Swapping residues in a minibinder against a marine hydroxylase-domain protein

The target is an aspartyl/asparaginyl/proline hydroxylase domain-containing protein from a marine metagenome.

Target sequence: MDYKIEDNFLDKDTFKFIEDQLMGTQFPWYFQPGVVEEGDDGLWTYLAHQFFAENRQQSNYMQVLQPFIDMLKPRALIRVKANCYPRSETSHQHNFHIDCDYTHNLALLSINTCNGFTVLEDGTKIESKRNRLLLIDGSTKHASTTCTDAQIRVNVGVNFF

Starting binder: MKIILRFISDGEFVLEEEDGGKQVKVTAADLEEFSRFIEFFRKHNEDPEDLLRLLAELLRRRH

Structure prediction before any mutation:
């Protein structure tokens, strides 16, 4: 599995602004409708906020992420979505999935440090570390886990060409 | 009608209807304990007010 990690991806002030917005008391997180597929347990609750999909802005909060998106220098955006996984007493791994079945970039920015992982199909575990960028091919299988050492795990995924 | 979660403070959240209905204060432990009820209601009952009422009652009975 090819992947890249860049720690401290955004400058401190840019990252803190994004962090404060996503972790703020006014920011809405939405339960994801469960999709029951073979191998997807669909039984563990997580939340998300979709900023961009279907070639259009989906949230008034899109501008919060613009400095992160600009750093990626995308030729075209596919999707921009933030994820929130409430802590659990023991680590829970969601089912493996792909984002889109065609080759594209997935940039996943960790907002907070915790013991939750992004798990690649070969079993590689990428730790959640504040302001860490993980870059992978979004057509490859990957999974997320909850954390046990923080109240939530928050990250932002940008799918792009 | 959508249910949203908002942060209140470290470890405390509120579940609410997006259009300003019933609210229920929860922790991550509450969400974990009731995850199966939440998923069941999502798949079999799409009325978020019924889900919030059930959660409020379950939390009240625990003390």
């Amino acid at each position: 599995m090819d992947y890249k990690i860049e720690d401290n991806f955004l400058d401190k002030d840019t990252f803190k602004f994004i962090e404060d917005q996503l972790m703020g008391t006014q920011f809405p997180w939405y339960f994801q409708p469960g999709v029951v597929e073979e191998g997807d347990d669909g039984l563990w609750t997580y939340l998300a906020h979709q900023f961009f999909a279907e070639n259009r802005q989906q949230s008034n909060y899109m501008q919060v992420l613009q400095p992160f998106i600009d750093m990626l220098k995308p030729r075209a955006l596919i999707r921009v979505k933030a994820n929130c996984y409430p802590r659990s007493e023991t680590s829970h791994q969601h089912n493996f999935h792909i984002d889109c079945d065609y080759t594209h970039n997935l940039a996943l920015l960790s907002i907070n440090t915790c013991n939750g992982f992004t798990v690649l199909e070969d079993g590689t575990k990428i730790e959640s570390k504040r302001n860490r960028l993980l870059l992978i091919d979004g057509s490859t299988k990957h999974a997320s886990t909850t954390c046990t050492d923080a109240q939530i795990r928050v990250n932002v995924g940008v799918n792009f060409f | 009608m959508k249910i949203i979660l908002r942060f209140i403070s470290d470890g405390e959240f509120v579940l609410e209807e997006e259009d300003g209905g019933k609210q229920v204060k929860v922790t991550a432990a509450d969400l974990e304990e009731f995850s199966r009820f939440i998923e069941f209601f999502r798949k079999h009952n799409e009325d978020p007010e019924d889900l919030l009422r059930l959660l409020a009652e379950l939390l009240r009975r625990r003390h």

All structures and outcomes here come from a structural model, so they are plausible predictions that no experiment has checked.

Round 1. Binder Ile3, on the first strand, rests on target Phe31. In the binder's first helix, Glu32 contacts target Trp44, Ser88 and Glu89, hydrogen-bonding to the Glu89 backbone, and Lys43 grazes target Val36. What do I3L, E32P and K43R do?

Prediction: The variant underperforms the starting design in silico. Leu3 keeps its contact, but Pro32 only brushes target Leu43 and Arg43 finds no steady partner. Proline, which disrupts helices and cannot replace glutamate's hydrogen bond, is the likeliest culprit.

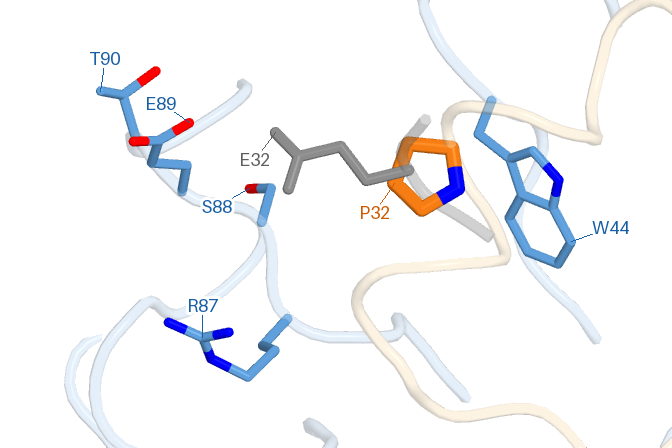
E32P beside target Trp44, Ser88 and Glu89, with the old side chain gray, the new one orange and target residues blue. Here and below, any dashes link polar atoms that lie close in one sampled model; the description keeps to bonds found in a majority of the models.

Round 2. Binder Leu5 pairs backbone to backbone with target Trp29 and packs against it and Leu47. Binder Ser35, in the helix, skims target Leu43, Trp44 and Thr45. How do L5I and S35N fare?

Prediction: They underperform. Asn35 bonds to the target's Thr45 backbone and Ile5 adds target Tyr30 and Phe31, but binder Phe7 loses target Met23 and Trp29. Isoleucine's branching may unsettle the strand.

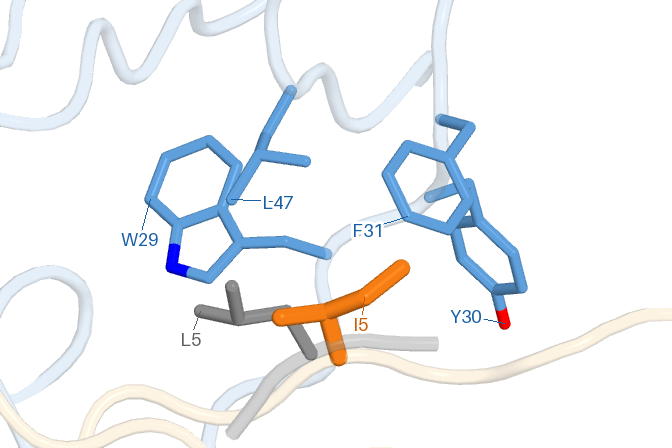
L5I with target Trp29, Tyr30, Phe31 and Leu47.

Round 3. Binder Arg6 lightly touches target Thr25 through Pro28, and binder Glu39 sits against target Gly42. What follows from R6K and E39R?

Prediction: Performance is about level, and the starting design stays. Lys6 meets target Gln26 and Arg39 meets target Asp40. These loop sites seem to tolerate long, charged side chains.

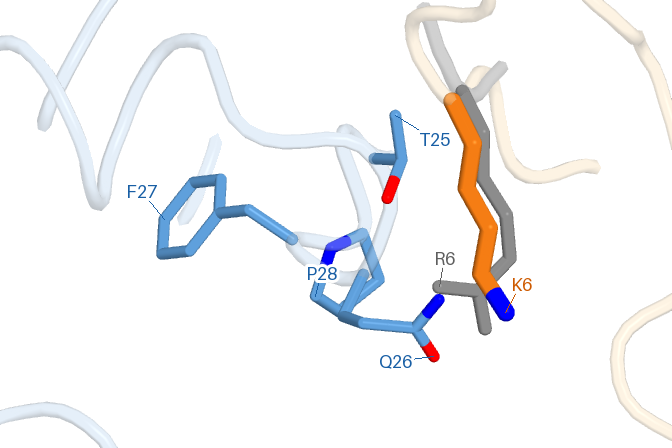
R6K beside target Thr25 through Pro28.

Round 4. Binder Glu18, in a loop, hydrogen-bonds to and lies against target Tyr30. Binder Ala28, in the helix, touches target Arg87. What about E18W and A28G?

Prediction: The pair underperforms badly, and the model cannot place the binder reliably. Tryptophan removes a carboxylate and glycine tends to loosen helices, so either could be responsible.

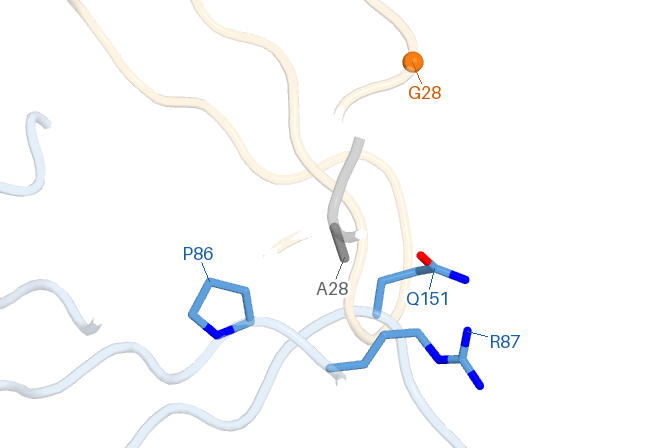
A28G near target Pro86, Arg87 and Gln151, with the variant overlaid on the earlier pose.

Round 5. Binder Ala28 and Leu31 rest on target Arg87 and Pro86, respectively. How does the design respond to A28L and L31I?

Prediction: It underperforms by a wide margin, with no dependable binding mode. Added bulk and altered branching may keep the helix from settling against this target loop.

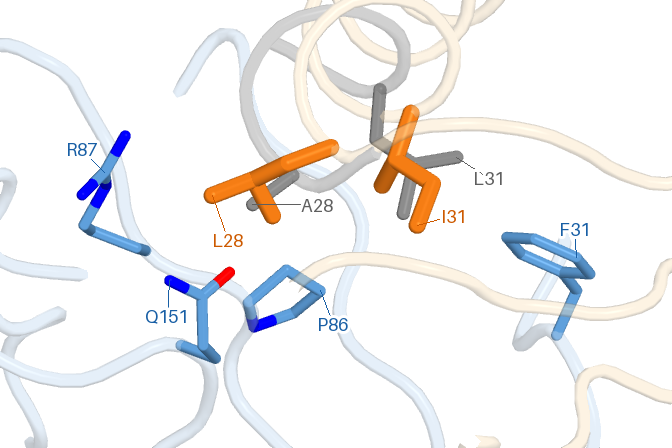
L31I and A28L near target Phe31, Pro86 and Arg87.

Round 6. Binder Ala28 touches target Arg87, while binder Glu32 spans target Trp44, Ser88 and Glu89. Where do A28V and E32Q lead?

Prediction: The result underperforms in silico. Val28 adds target Gln151. Gln32 keeps Trp44 but bonds to the target backbone at Pro86 and Arg87 instead of Glu89, possibly a less favorable way to hold the loop.

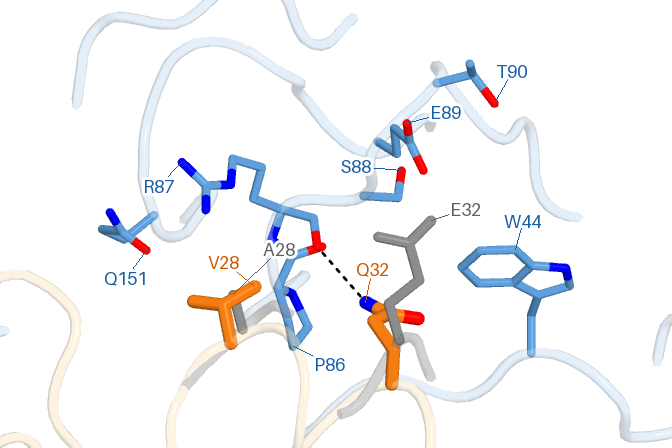
E32Q and A28V with target Trp44 and Pro86 through Thr90.

Round 7. Binder Ala28, Glu39 and Lys43 touch target Arg87, Gly42 and, faintly, Val36. What is the effect of A28W, E39Y and K43M?

Prediction: This variant heavily underperforms. Trp28 adds target Pro86 and Tyr39 adds target Asp41, while Met43 has no lasting contact. Binder Phe7 loses target Trp29 and Cys84, suggesting that the large rings disturb packing elsewhere.

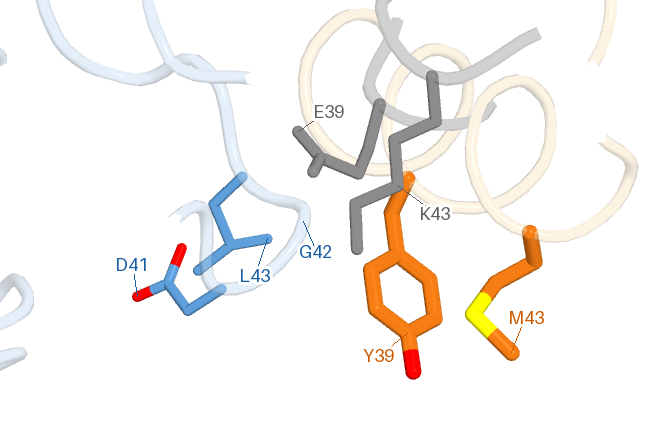
E39Y and K43M near target Asp41, Gly42 and Leu43, with the old binder overlaid on the new pose.

Round 8. Binder Leu31 lies on target Pro86. Binder Arg42 lies on target Pro33 and bonds to the target's Gln32 backbone. What comes of L31F and R42K?

Prediction: Together they underperform. The new ring also reaches target Phe31 and Leu47, but binder Ile3 loses target Phe31, perhaps through crowding. Lys42 gives up the hydrogen bond and turns to target Leu43.

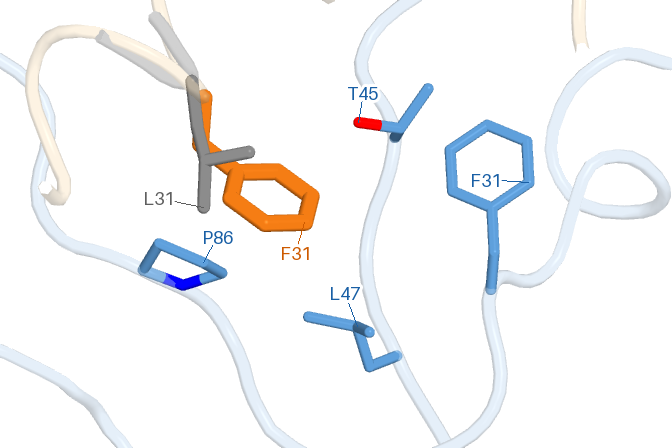
L31F among target Phe31, Thr45, Leu47 and Pro86.

Round 9. Binder Leu5 contacts target Trp29 and Leu47, and binder Glu32 bonds to the target's Glu89 backbone. What happens with L5D and E32L?

Prediction: The design underperforms severely, and its placement becomes uncertain. Putting a charge in a hydrophobic patch and removing a hydrogen-bonding side chain are both plausible causes.

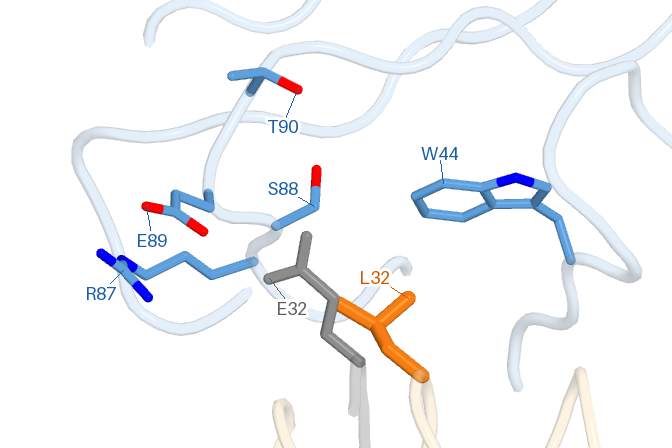
E32L beside target Trp44 and Arg87 through Thr90.

Round 10. On the binder's strands, Ile3 contacts target Phe31, Ile8 grazes target Thr25, and Glu17 has no regular partner. How do I3L, I8Q and E17L compare?

Prediction: The trio outperforms the starting design in silico and becomes the running best. The swapped positions contact the target much as before, so their contacts do not explain the gain. Elsewhere, binder Glu39 and Arg42 gain bonds to the target backbone at Gly34 and Phe31, respectively.

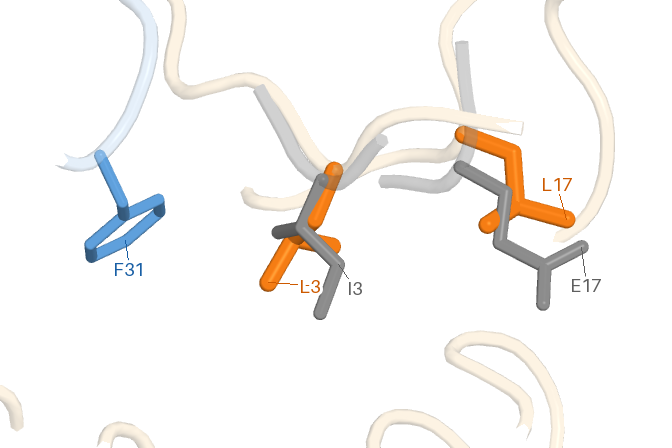
I3L and E17L, shown with target Phe31.

Round 11. Binder Glu39 now bonds to target Gly34 and touches Leu43, while binder Arg42 bonds to the target backbone at Phe31 and Gln32. What do E39D and R42V bring?

Prediction: They outperform the running best, and both are kept. Asp39 rests on target Thr45, and Val42 on target Phe31, Gln32 and Pro33. Shorter side chains may seat the helix more snugly, offsetting the lost hydrogen bonds.

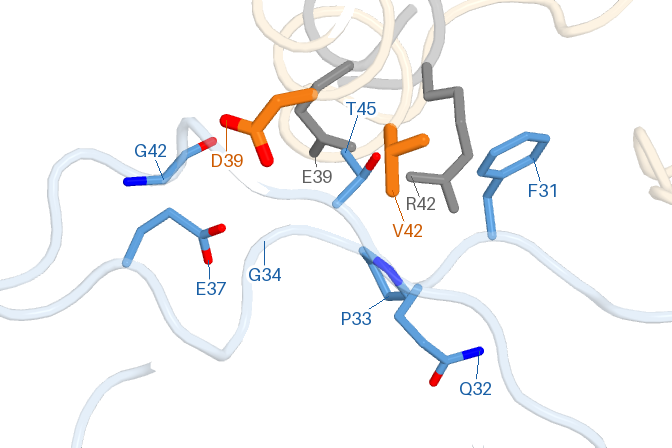
E39D and R42V with target Phe31 through Gly34 and Thr45.

Round 12. Binder Gly11, on the second strand, brushes target Gln151, and binder Ser35 bonds to the target's Leu43 backbone. How do G11N and S35E perform?

Prediction: They underperform. Asn11 gains a bond to target Gln151, but Glu35 lies against target Leu43 and Trp44 without one. An unpaired charge there may cost more than the new bond returns.

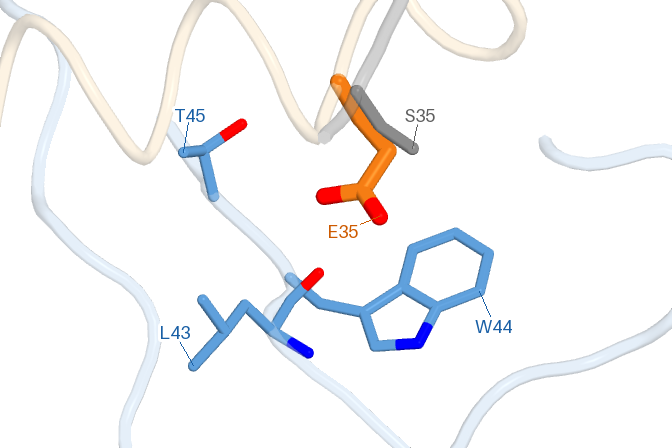
S35E beside target Leu43, Trp44 and Thr45.

Round 13. Binder Leu3 sits on target Phe31, and binder Ala28 on target Arg87. What results from L3K and A28R?

Prediction: The variant greatly underperforms, and the model settles on no trustworthy arrangement. Lysine probably suits the hydrophobic contact poorly, and arginine would bring bulk and like charge next to target Arg87.

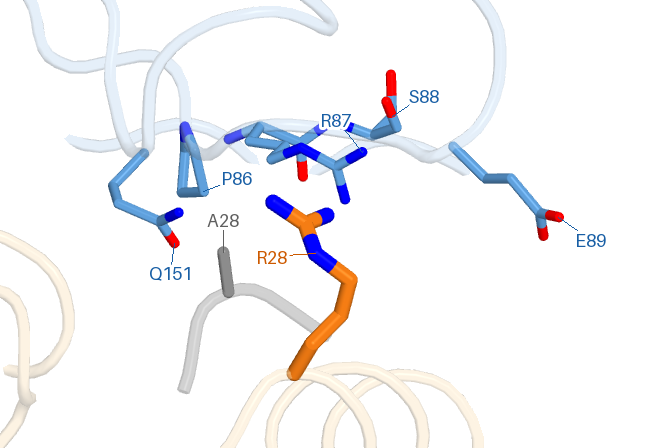
A28R near target Pro86 through Glu89, with the variant overlaid on the earlier pose.

Round 14. Binder Ser35 bonds to the target's Leu43 backbone, and binder Lys43 just reaches target Gly34. What do S35N and K43R do here?

Prediction: This pair outperforms the running best and is carried forward. Asn35 contacts target Trp44 and Thr45, bonding to the Thr45 backbone. Arg43 lies on target Pro33 and bonds to the Gly34 backbone. Both swaps appeared earlier in underperforming variants, so their value may depend on the accompanying changes.

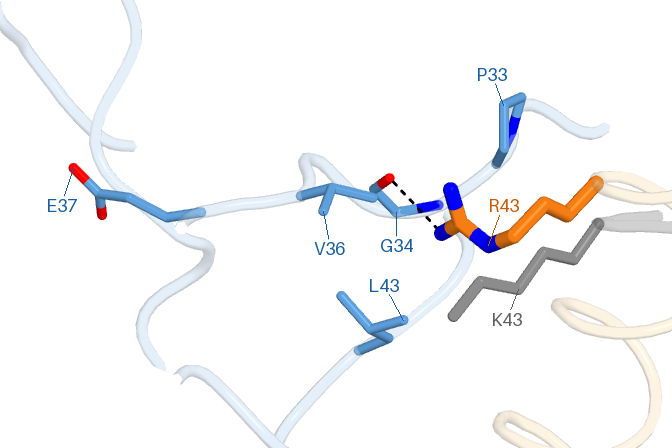
K43R with target Pro33, Gly34 and Val36.

Round 15. Binder Glu18 bonds to target Tyr30, and binder Leu31 now touches target Phe31 and Pro86. What about E18Y and L31F?

Prediction: The design underperforms sharply, and the binder shifts. Tyr18 has no steady contact, and the ring at binder position 31 meets target Pro86 and Gln151. Binder Phe7, Phe13 and Leu15 each lose hydrophobic packing. A lost anchor, added bulk or both could explain the movement.

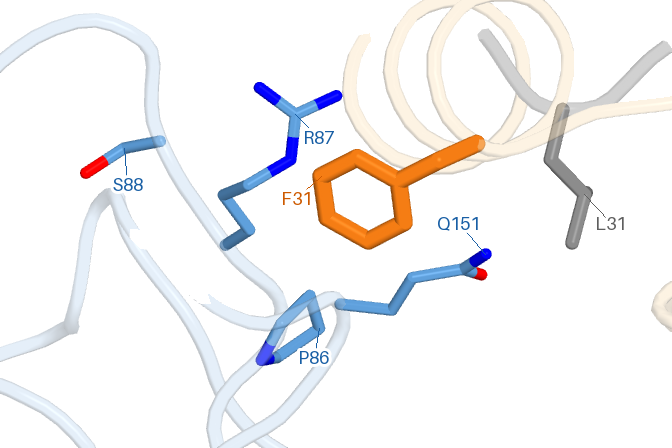
L31F near target Pro86 and Gln151, with the old binder overlaid on the new pose.

Round 16. Binder Leu5 packs against target Trp29 and Leu47, and binder Glu18 holds target Tyr30. How do L5I and E18S turn out?

Prediction: They underperform by a large margin, again with a displaced binder. Ile5 keeps the backbone pairing but stops packing against target Trp29, and Ser18 loses target Tyr30. The similar shift in round 15 points toward Glu18 as an anchor, though it is never swapped alone.

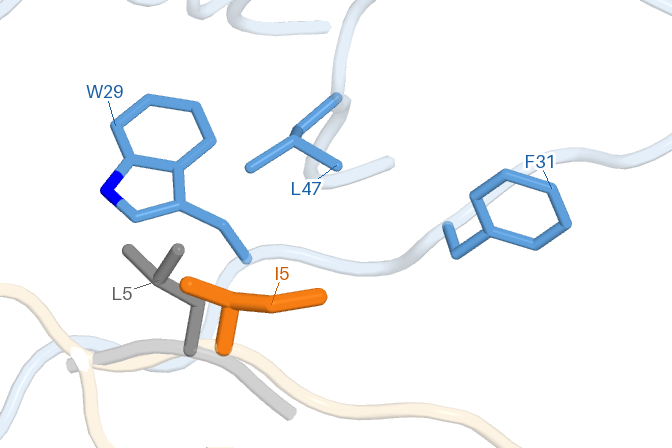
L5I with target Trp29, Phe31 and Leu47.

Round 17. Binder Ile38 rests on target Phe31 and Thr45. Binder Asp39 bonds to the target's Gly34 backbone and touches target Leu43 and Thr45. What follows from I38L and D39R?

Prediction: The variant underperforms in silico. Both new residues only graze the target, and binder Arg43 loses its bond to target Gly34. Arginine at 39 made little difference in round 3, so the cost may come from Leu38 or from the since-altered neighbors.

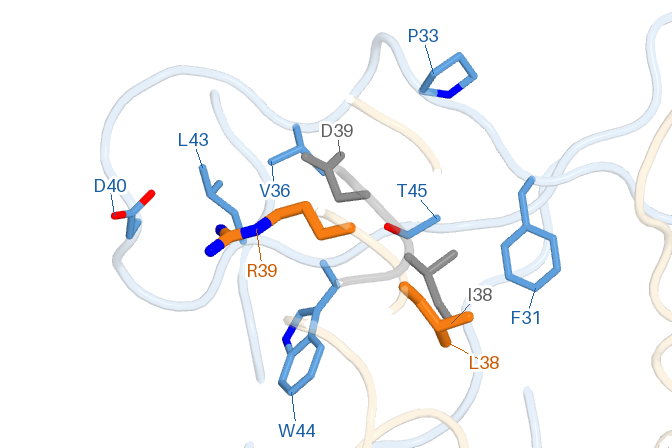
D39R and I38L near target Phe31, Val36, Leu43 and Thr45.

Round 18. Binder Leu5 lies against target Trp29 and Leu47, and binder Glu18 bonds to target Tyr30. What is the effect of L5K and E18D?

Prediction: The pair underperforms drastically, leaving the binder's position unresolved. Lysine brings charge to a hydrophobic site, and aspartate may be too short to reach target Tyr30.

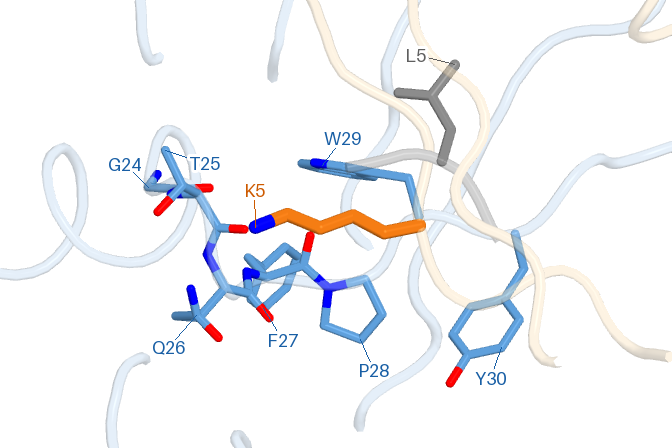
L5K near target Gly24 through Tyr30, with the variant overlaid on the earlier pose.

The best design overall comes from round 14 and carries I3L, I8Q, E17L, S35N, E39D, R42V and K43R. It far outperforms the start in silico, and its interface is modelled with confidence.

Final binder: MKLILRFQSDGEFVLELEDGGKQVKVTAADLEEFNRFIDFFVRHNEDPEDLLRLLAELLRRRH

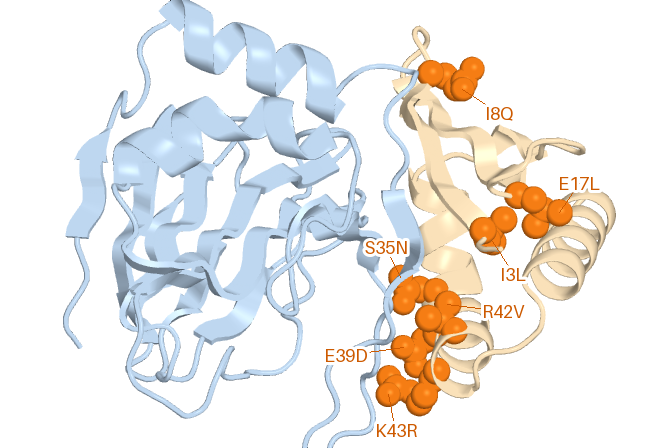
The final complex, with the target pale blue, the binder pale orange and side chains that differ from the start as orange spheres.

The predictions favor a binder strand that pairs with target Trp29 through Leu5, within a hydrophobic face. Binder Leu3 and Leu15 cover target Phe31, Phe13 meets target Ile152, and Phe7 contacts target Met23, Trp29, Cys84 and Ile152. Glutamate at binder position 18 supplies a hydrogen bond to target Tyr30.

Along the binder's helix, they favor small Ala28 against target Arg87, Leu31 against target Phe31 and Pro86, and Glu32 at the target's Glu89 backbone. Compact hydrophobic Ile38 and Val42 suit target Phe31, while polar Asn35, Asp39 and Arg43 bond to the target backbone at Thr45 or Gly34.

The predictions disfavor charge at binder positions 3 and 5, replacing Leu5, Glu18, Ala28 or Glu32, and an aromatic ring at 31. Because swaps always come in groups, these preferences for single positions remain inferences.